The target is a putative AraC family transcriptional regulator from an unclassified Dietzia, possibly just one domain of it: MTSARPTTPDRHRRDRQRMQQHLRENLSDSSLSVAASSAALFMSVRYVQKVFAQAGTTPMAWLVDCRIGEARRLLGETSLPIGEVARMVGYRDTAQFSRSFKSRTGCSPSAFRGGRSTSIS

The starting binder is a nanobody, numbered sequentially along its chain: QVKLEESGGGLVQAGGSLRLSCAASGRTDDIYQMGWFRQTPGKERELVAAINWSSDSTHYADSVKGRFTISRDNAKSTVYLQMNSLKPEDTAVYYCAADDDDSDEAYWGPGTQVTVSS

Co-folded model of the target and the binder:
Amino acid sequence: MTSARPTTPDRHRRDRQRMQQHLRENLSDSSLSVAASSAALFMSVRYVQKVFAQAGTTPMAWLVDCRIGEARRLLGETSLPIGEVARMVGYRDTAQFSRSFKSRTGCSPSAFRGGRSTSIS
Amino acid sequence: QVKLEESGGGLVQAGGSLRLSCAASGRTDDIYQMGWFRQTPGKERELVAAINWSSDSTHYADSVKGRFTISRDNAKSTVYLQMNSLKPEDTAVYYCAADDDDSDEAYWGPGTQVTVSS
Repeated sequence: MTSARPTTPDRHRRDRQRMQQHLRENLSDSSLSVAASSAALFMSVRYVQKVFAQAGTTPMAWLVDCRIGEARRLLGETSLPIGEVARMVGYRDTAQFSRSFKSRTGCSPSAFRGGRSTSIS
Repeated sequence: QVKLEESGGGLVQAGGSLRLSCAASGRTDDIYQMGWFRQTPGKERELVAAINWSSDSTHYADSVKGRFTISRDNAKSTVYLQMNSLKPEDTAVYYCAADDDDSDEAYWGPGTQVTVSS
């Protein structure tokens, strides 16, 4: 470990990674917001948006990707009902979850699970 | 730049209370939020509580919820931390922090020791 201060790009990357970890750890919370998450890490919303933009994304877009990624895992690894998967990844409304899932993956959650099971076998 | 000075630290018995104050001076008109961090030897600083400077939106660490209250007085450019039901594990150096919308880094006070004896 060096005692040198990190450079600005290193600090921005670390701060973005801290926020990403926070969002991932709390992805199941349907009330999670960028404002509340920024406050929890003592960062302004403007700063958080800036450091995510440097990686070509936004905090909300990243969170949705994270939630859909976890949903894909749950659909493939469990037999939980679609509505339960939606709740576990932070959606209160199963229809909203299904739209987000289809937008990101190209198919509905049930079609994804059915296609995965058929393909694997 | 913003200069921060804490006060109100000291020694207190478990179950007791302390009130920390942090006065900001210098360019205080751009403050976005203020907060309190604490640090024990060998650990990273941890956020204890934060308050938005223009709203009453607050954040608390889980370990202090229900026991600590952050408040602000914008006319005095001052933030307070009311610490009730203190436990030995609350023993730490408490640092005031301020953040503005234009800076990549927070401003820090020199810290004040809080010691909670059993």

All structures and binding outcomes here are computed estimates, and none has been measured.

## Variant 1

What does Ser103Thr/Asp104Asn, in the binder's CDR3, do?

Predicted binding is essentially unchanged, so the starting design remains the current lead. Asp104 forms salt bridges with target Arg11 and Lys50. Neutral Asn104 gives these up but stays against target Tyr47 and hydrogen-bonds to target Asp15, while Thr103 gains a backbone hydrogen bond to target Arg11. Gains and losses may roughly cancel.

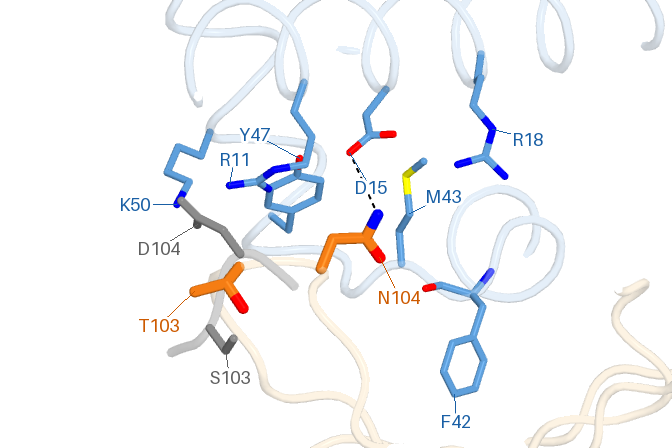
Ser103Thr/Asp104Asn near target Arg11, Asp15 and Tyr47, with old side chains gray, new ones orange and target residues blue. Dashes in these pictures mark polar contacts in a single prediction; some don't hold up in repeat predictions, and the text doesn't count them.

## Variant 2

How does Tyr32Asp/Asp104Asn, spanning CDR1 and CDR3, fare?

It is predicted to diminish binding sharply and is dropped. Tyr32 rests on target Ser44, and the variant has no reliable docking arrangement. Removing that ring together with Asp104's salt bridges may leave too little support.

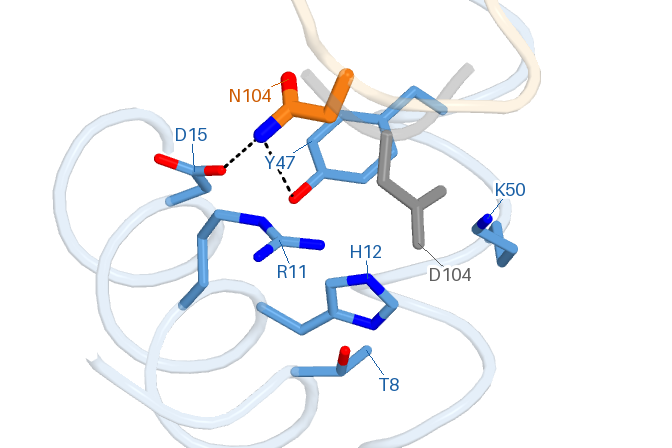
Asp104Asn near target Arg11, His12 and Lys50.

## Variant 3

What follows from Asp99Ser/Glu105Phe in CDR3?

The calculation strongly disfavors it. Asp99 lies against target Phe42, and Glu105 pairs with target Arg11, a salt bridge phenylalanine cannot make. That loss may contribute, though the model cannot place this variant with confidence.

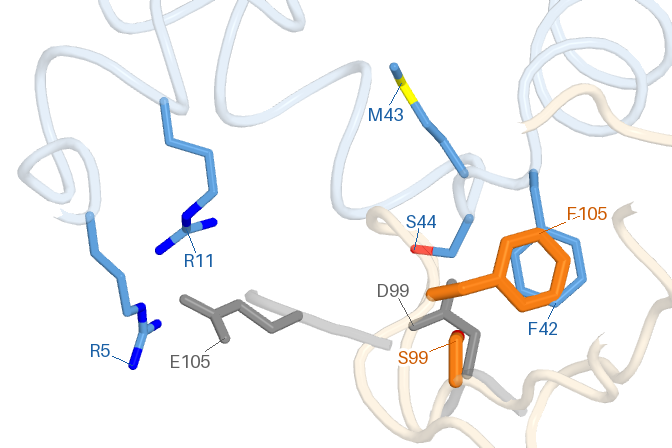
Asp99Ser/Glu105Phe on the earlier pose, near target Arg11 and Phe42.

## Variant 4

What happens with Gly35Val/Asp99Lys, in CDR1 and CDR3?

Predicted binding is greatly reduced. Gly35 just grazes target Phe42, and Asp99 sits against the same ring. No dependable complex emerges, but added bulk at 35 and reversed charge at 99 are both plausible causes.

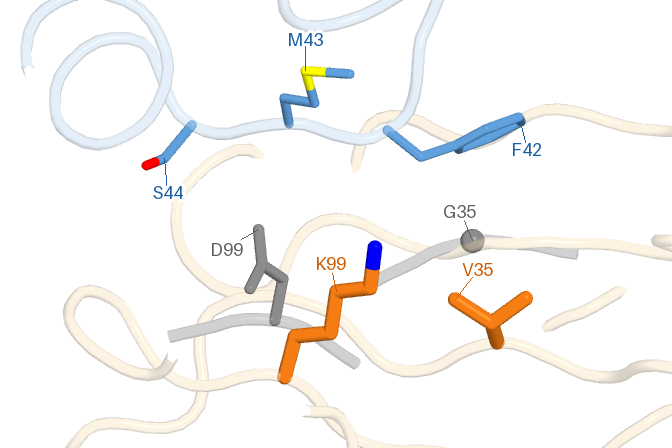
Gly35Val/Asp99Lys beside target Phe42, Met43 and Ser44.

## Variant 5

How does Gly35Lys/Ala97Thr/Ala98Pro/Asp102Gly, in CDR1 and CDR3, compare?

It is computed to be highly unfavorable, with no settled binding mode. Ala97 contacts target Phe42, which Gly35 and Ala98 skim, while Asp102 brushes target Arg46. The swaps may crowd the ring or distort CDR3.

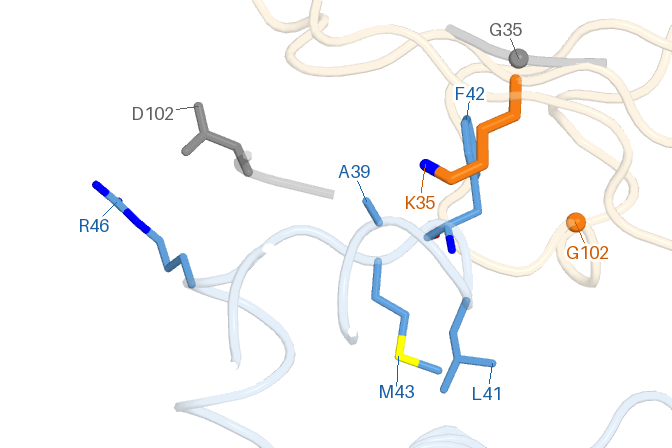
Gly35Lys and Asp102Gly on the earlier pose, near target Phe42 and Arg46.

## Variant 6

What is the effect of His59Ala/Asp102Tyr, in CDR2 and CDR3?

The pair is predicted to be severely damaging, and its docking is uncertain. His59 covers target Ala39 and Ala40, which a short alanine probably cannot reach. Tyr102 also removes a negative charge near target Arg46.

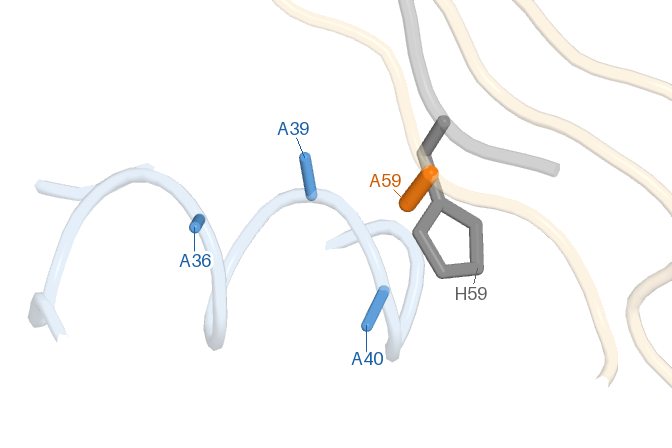
His59Ala facing target Ala36, Ala39 and Ala40.

## Variant 7

What comes of Tyr32Phe/His59Ile/Asp99Met/Asp102Leu, across all three CDRs?

Predicted binding falls steeply. The original residues meet target Ser44, Ala39, Ala40 and Phe42 and lightly touch target Arg46. Every replacement is more hydrophobic, yet no convincing complex forms, so greasiness alone seems insufficient.

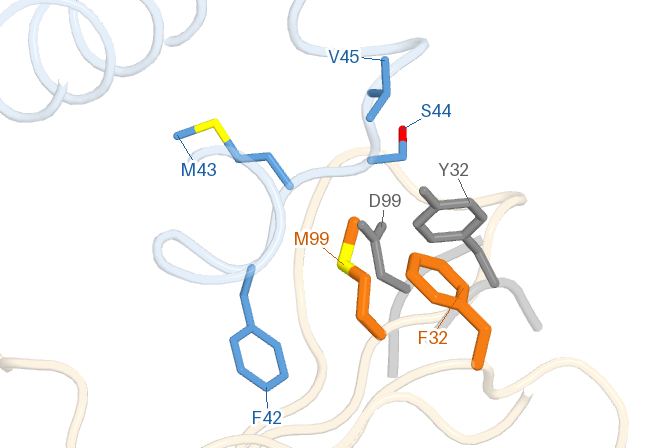
Tyr32Phe and Asp99Met near target Phe42, Ser44 and Val45.

## Variant 8

How does CDR1 respond to Tyr32Lys/Gly35Leu?

The variant is heavily disfavored by the calculation, which finds no trustworthy placement. Lysine replaces the ring on target Ser44 with a positive charge, perhaps unwelcome near target Arg46. Leucine may not fit where Gly35 borders target Phe42.

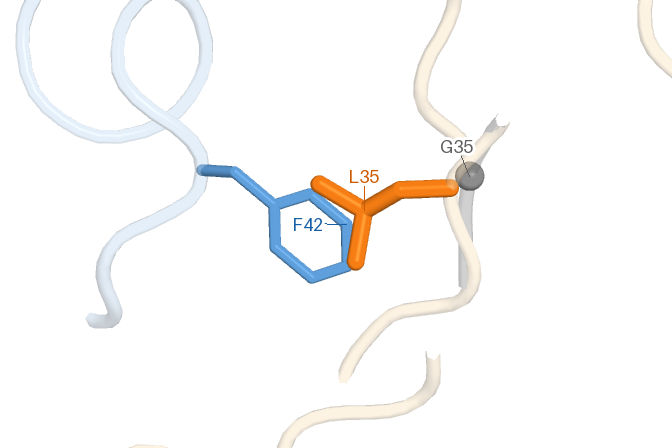
Gly35Leu on the earlier pose, beside target Phe42.

## Variant 9

What does Ala97Leu/Asp101Ile do in CDR3?

It is predicted to weaken binding drastically, leaving the orientation unresolved. Isoleucine cannot reproduce Asp101's salt bridge with target Arg46, and leucine may overfill Ala97's place against target Phe42.

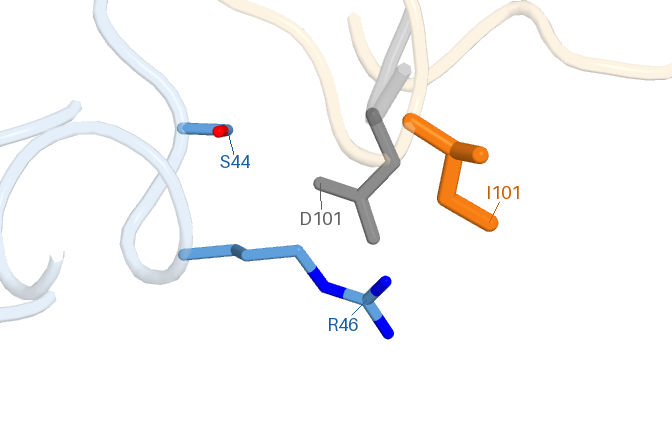
Asp101Ile on the earlier pose, near target Ser44 and Arg46.

## Variant 10

Where does Asp99Pro/Asp104Glu, in CDR3, leave the design?

Predicted binding is much reduced, and the starting design is still the current lead. Proline constrains the backbone beside target Phe42, while glutamate lengthens the acid that pairs with target Arg11 and Lys50. Without a credible complex, the contacts cannot show which matters.

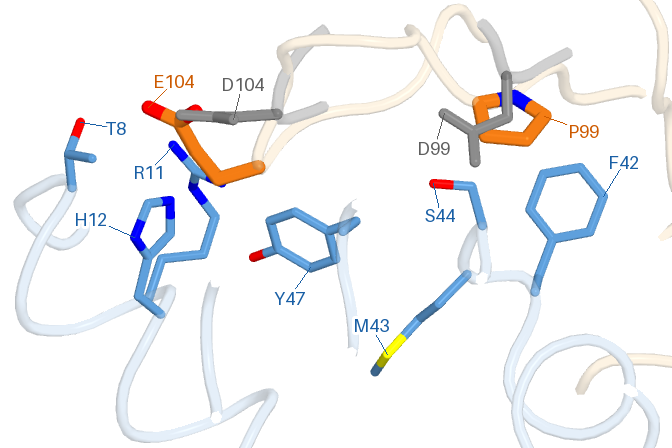
Asp99Pro/Asp104Glu on the earlier pose, near target Arg11, Phe42 and Tyr47.

## Variant 11

What results from Tyr32Asp/Gln33Ile/Ser57Ile/Asp99Pro, across all three CDRs?

It is predicted to boost binding and becomes the current lead, carrying all four swaps forward. The binder shifts position. Like the tyrosine, Asp32 touches target Ser44, but it also hydrogen-bonds to the backbone of target Val45 and Arg46. These residues begin a helix, where exposed backbone NH groups typically suit a carboxylate.

Ile33 extends glutamine's contact with target Phe42 to Ser38, Ala39 and Ser44. Ser57 has no steady partner, whereas Ile57 lies on target Ala35 and Ala36, a natural surface for a nonpolar side chain. Pro99 keeps target Phe42 and adds Met43. Tyr32Asp and Asp99Pro each appear in earlier, disfavored variants, so their value probably depends on the accompanying swaps.

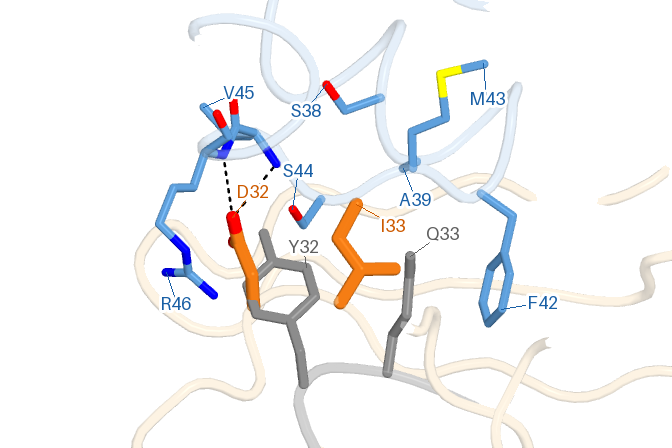
Tyr32Asp and Gln33Ile near target Ala39, Phe42, Ser44, Val45 and Arg46.

## Variant 12

How does Gly35Phe/Ser55Glu/Ala98Leu/Pro99Leu, across all three CDRs, fare?

It is computed to be far less favorable than the current lead, with no clear docking. Gly35 and Ala98 border target Phe42, Pro99 contacts target Phe42 and Met43, and Ser55 grazes target Ala35. Larger residues may disrupt the fit around the ring.

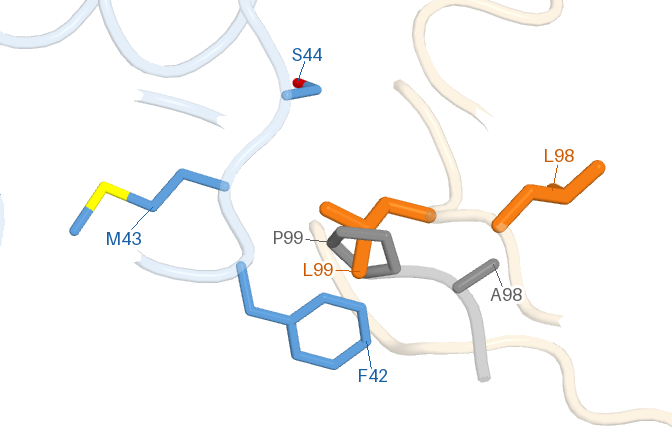
Ala98Leu and Pro99Leu beside target Phe42, Met43 and Ser44.

## Variant 13

What does Asp32Gly/Gly35Asn do in CDR1?

Predicted binding drops sharply, and the complex is poorly defined. Glycine lacks the carboxylate with which Asp32 engages the backbone of target Val45 and Arg46. Asparagine also adds a side chain near target Phe42, so either swap could be responsible.

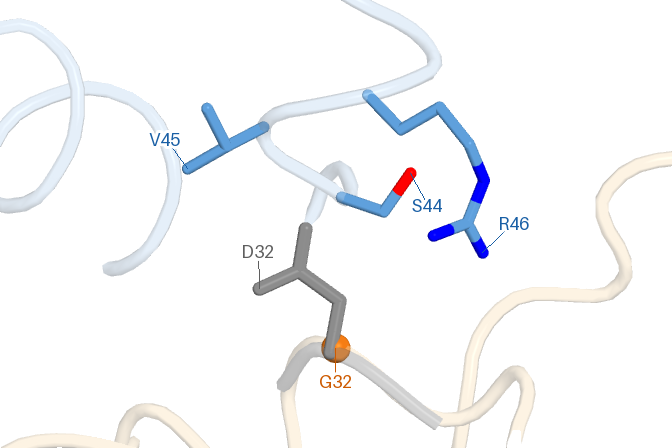
Asp32Gly on the earlier pose, near target Ser44, Val45 and Arg46.

## Variant 14

What happens with Gly35Ile/Asp102Tyr, in CDR1 and CDR3?

The calculation strongly disfavors it and yields no reliable arrangement. Asp102 makes a backbone hydrogen bond to target Arg11, and tyrosine removes its charge from a basic neighborhood. Isoleucine may crowd the space beside target Phe42.

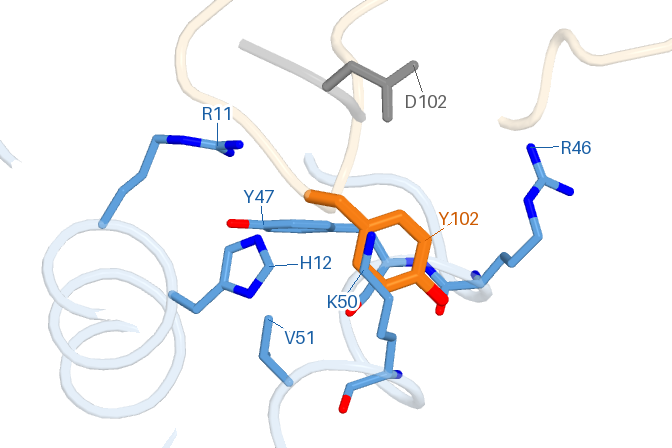
Asp102Tyr on the earlier pose, near target Arg11, Arg46 and Lys50.

## Variant 15

How does Ala50Ile/Ala97Met, in CDR2 and CDR3, compare?

It is predicted to be very damaging. Both alanines touch target Phe42, and Ala50 also meets target Ala39. The variant cannot be placed confidently, perhaps because bigger side chains take the room the ring needs.

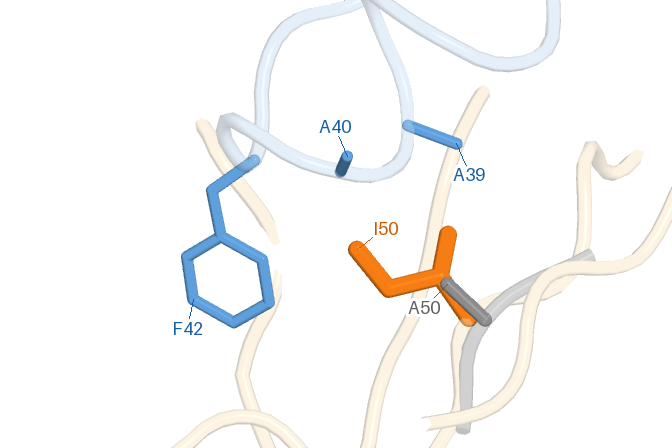
Ala50Ile facing target Ala39, Ala40 and Phe42.

## Variant 16

What is the effect of Asp104Asn/Ala106Ile in CDR3?

Predicted binding is improved, and both swaps join the current lead. Position 104 trades its salt bridge with target Arg11 for contact with target Met43 and Tyr47 and a hydrogen bond to the target's Ser44 backbone. Ala106 has no consistent partner, but Ile106 reaches target Phe42. The pair seems to enclose that hydrophobic loop more fully, though neither swap is tried alone.

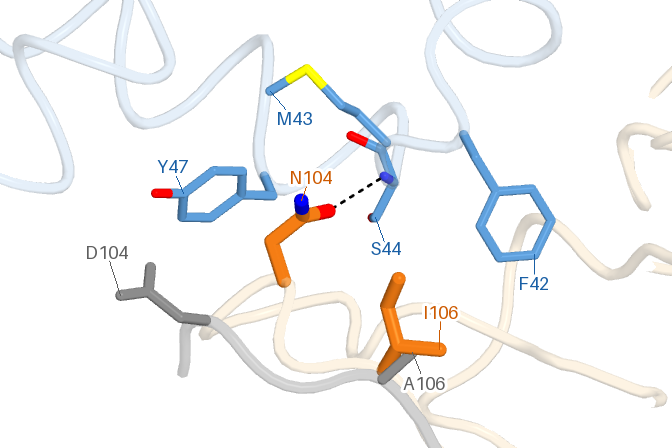
Asp104Asn/Ala106Ile near target Phe42, Met43, Ser44 and Tyr47, with the old binder laid onto the new pose.

## Variant 17

What follows from Asp102Glu/Ser103Thr in CDR3?

The pair is predicted to be tolerated, with no clear gain, and is not kept. Glu102 loses aspartate's salt bridge with target Lys50 but retains the backbone hydrogen bond to it. Thr103, like serine, makes a backbone hydrogen bond to target Arg11. Reliance on the backbone may explain this tolerance.

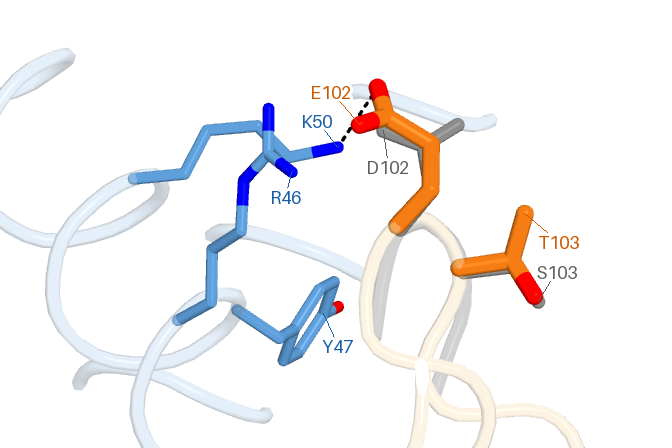
Asp102Glu/Ser103Thr near target Arg46, Tyr47 and Lys50.

## What the predictions favor

The best design is variant 16, with Tyr32Asp/Gln33Ile/Ser57Ile/Asp99Pro/Asp104Asn/Ala106Ile. Its interface is modelled confidently, and its predicted binding far exceeds that of the starting design: QVKLEESGGGLVQAGGSLRLSCAASGRTDDIDIMGWFRQTPGKERELVAAINWSSDITHYADSVKGRFTISRDNAKSTVYLQMNSLKPEDTAVYYCAAPDDDSNEIYWGPGTQVTVSS

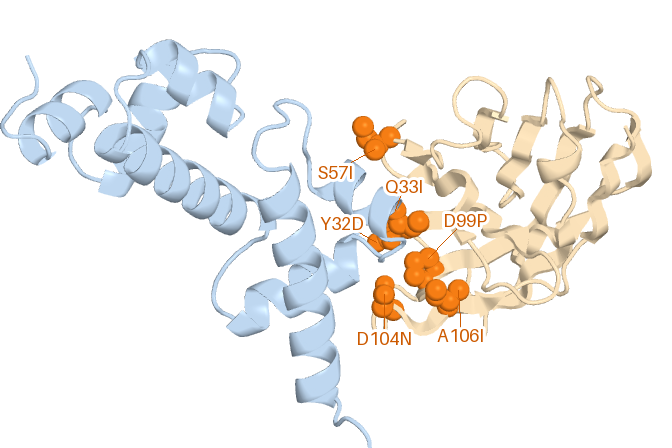
The final complex, with the target pale blue, the binder pale orange and side chains that differ from the start as orange spheres.

The predictions favor a snug, nonpolar pocket for target Phe42, built from binder Ile33, Phe37, Leu47, Ala50, Ala97, Pro99 and Ile106. Next to it, binder Ile57 and His59 cover the target's alanine-rich helix face.

Polar contacts complete the interface. Binder Asp32 engages the start of the target helix at Val45, Asn104 bonds to the target's Ser44 backbone, and Asp101 and Asp102 pair with target Arg46 and Lys50. Binder positions 102 and 103 accept conservative swaps.

The predictions argue against enlarging binder Gly35, Ala50, Ala97 or Ala98, replacing His59, or putting hydrophobic residues at 101 or 102. Those swaps always come with others, so each warning is an inference. Added nonpolar bulk looks most useful around the pocket's rim, with small residues kept inside.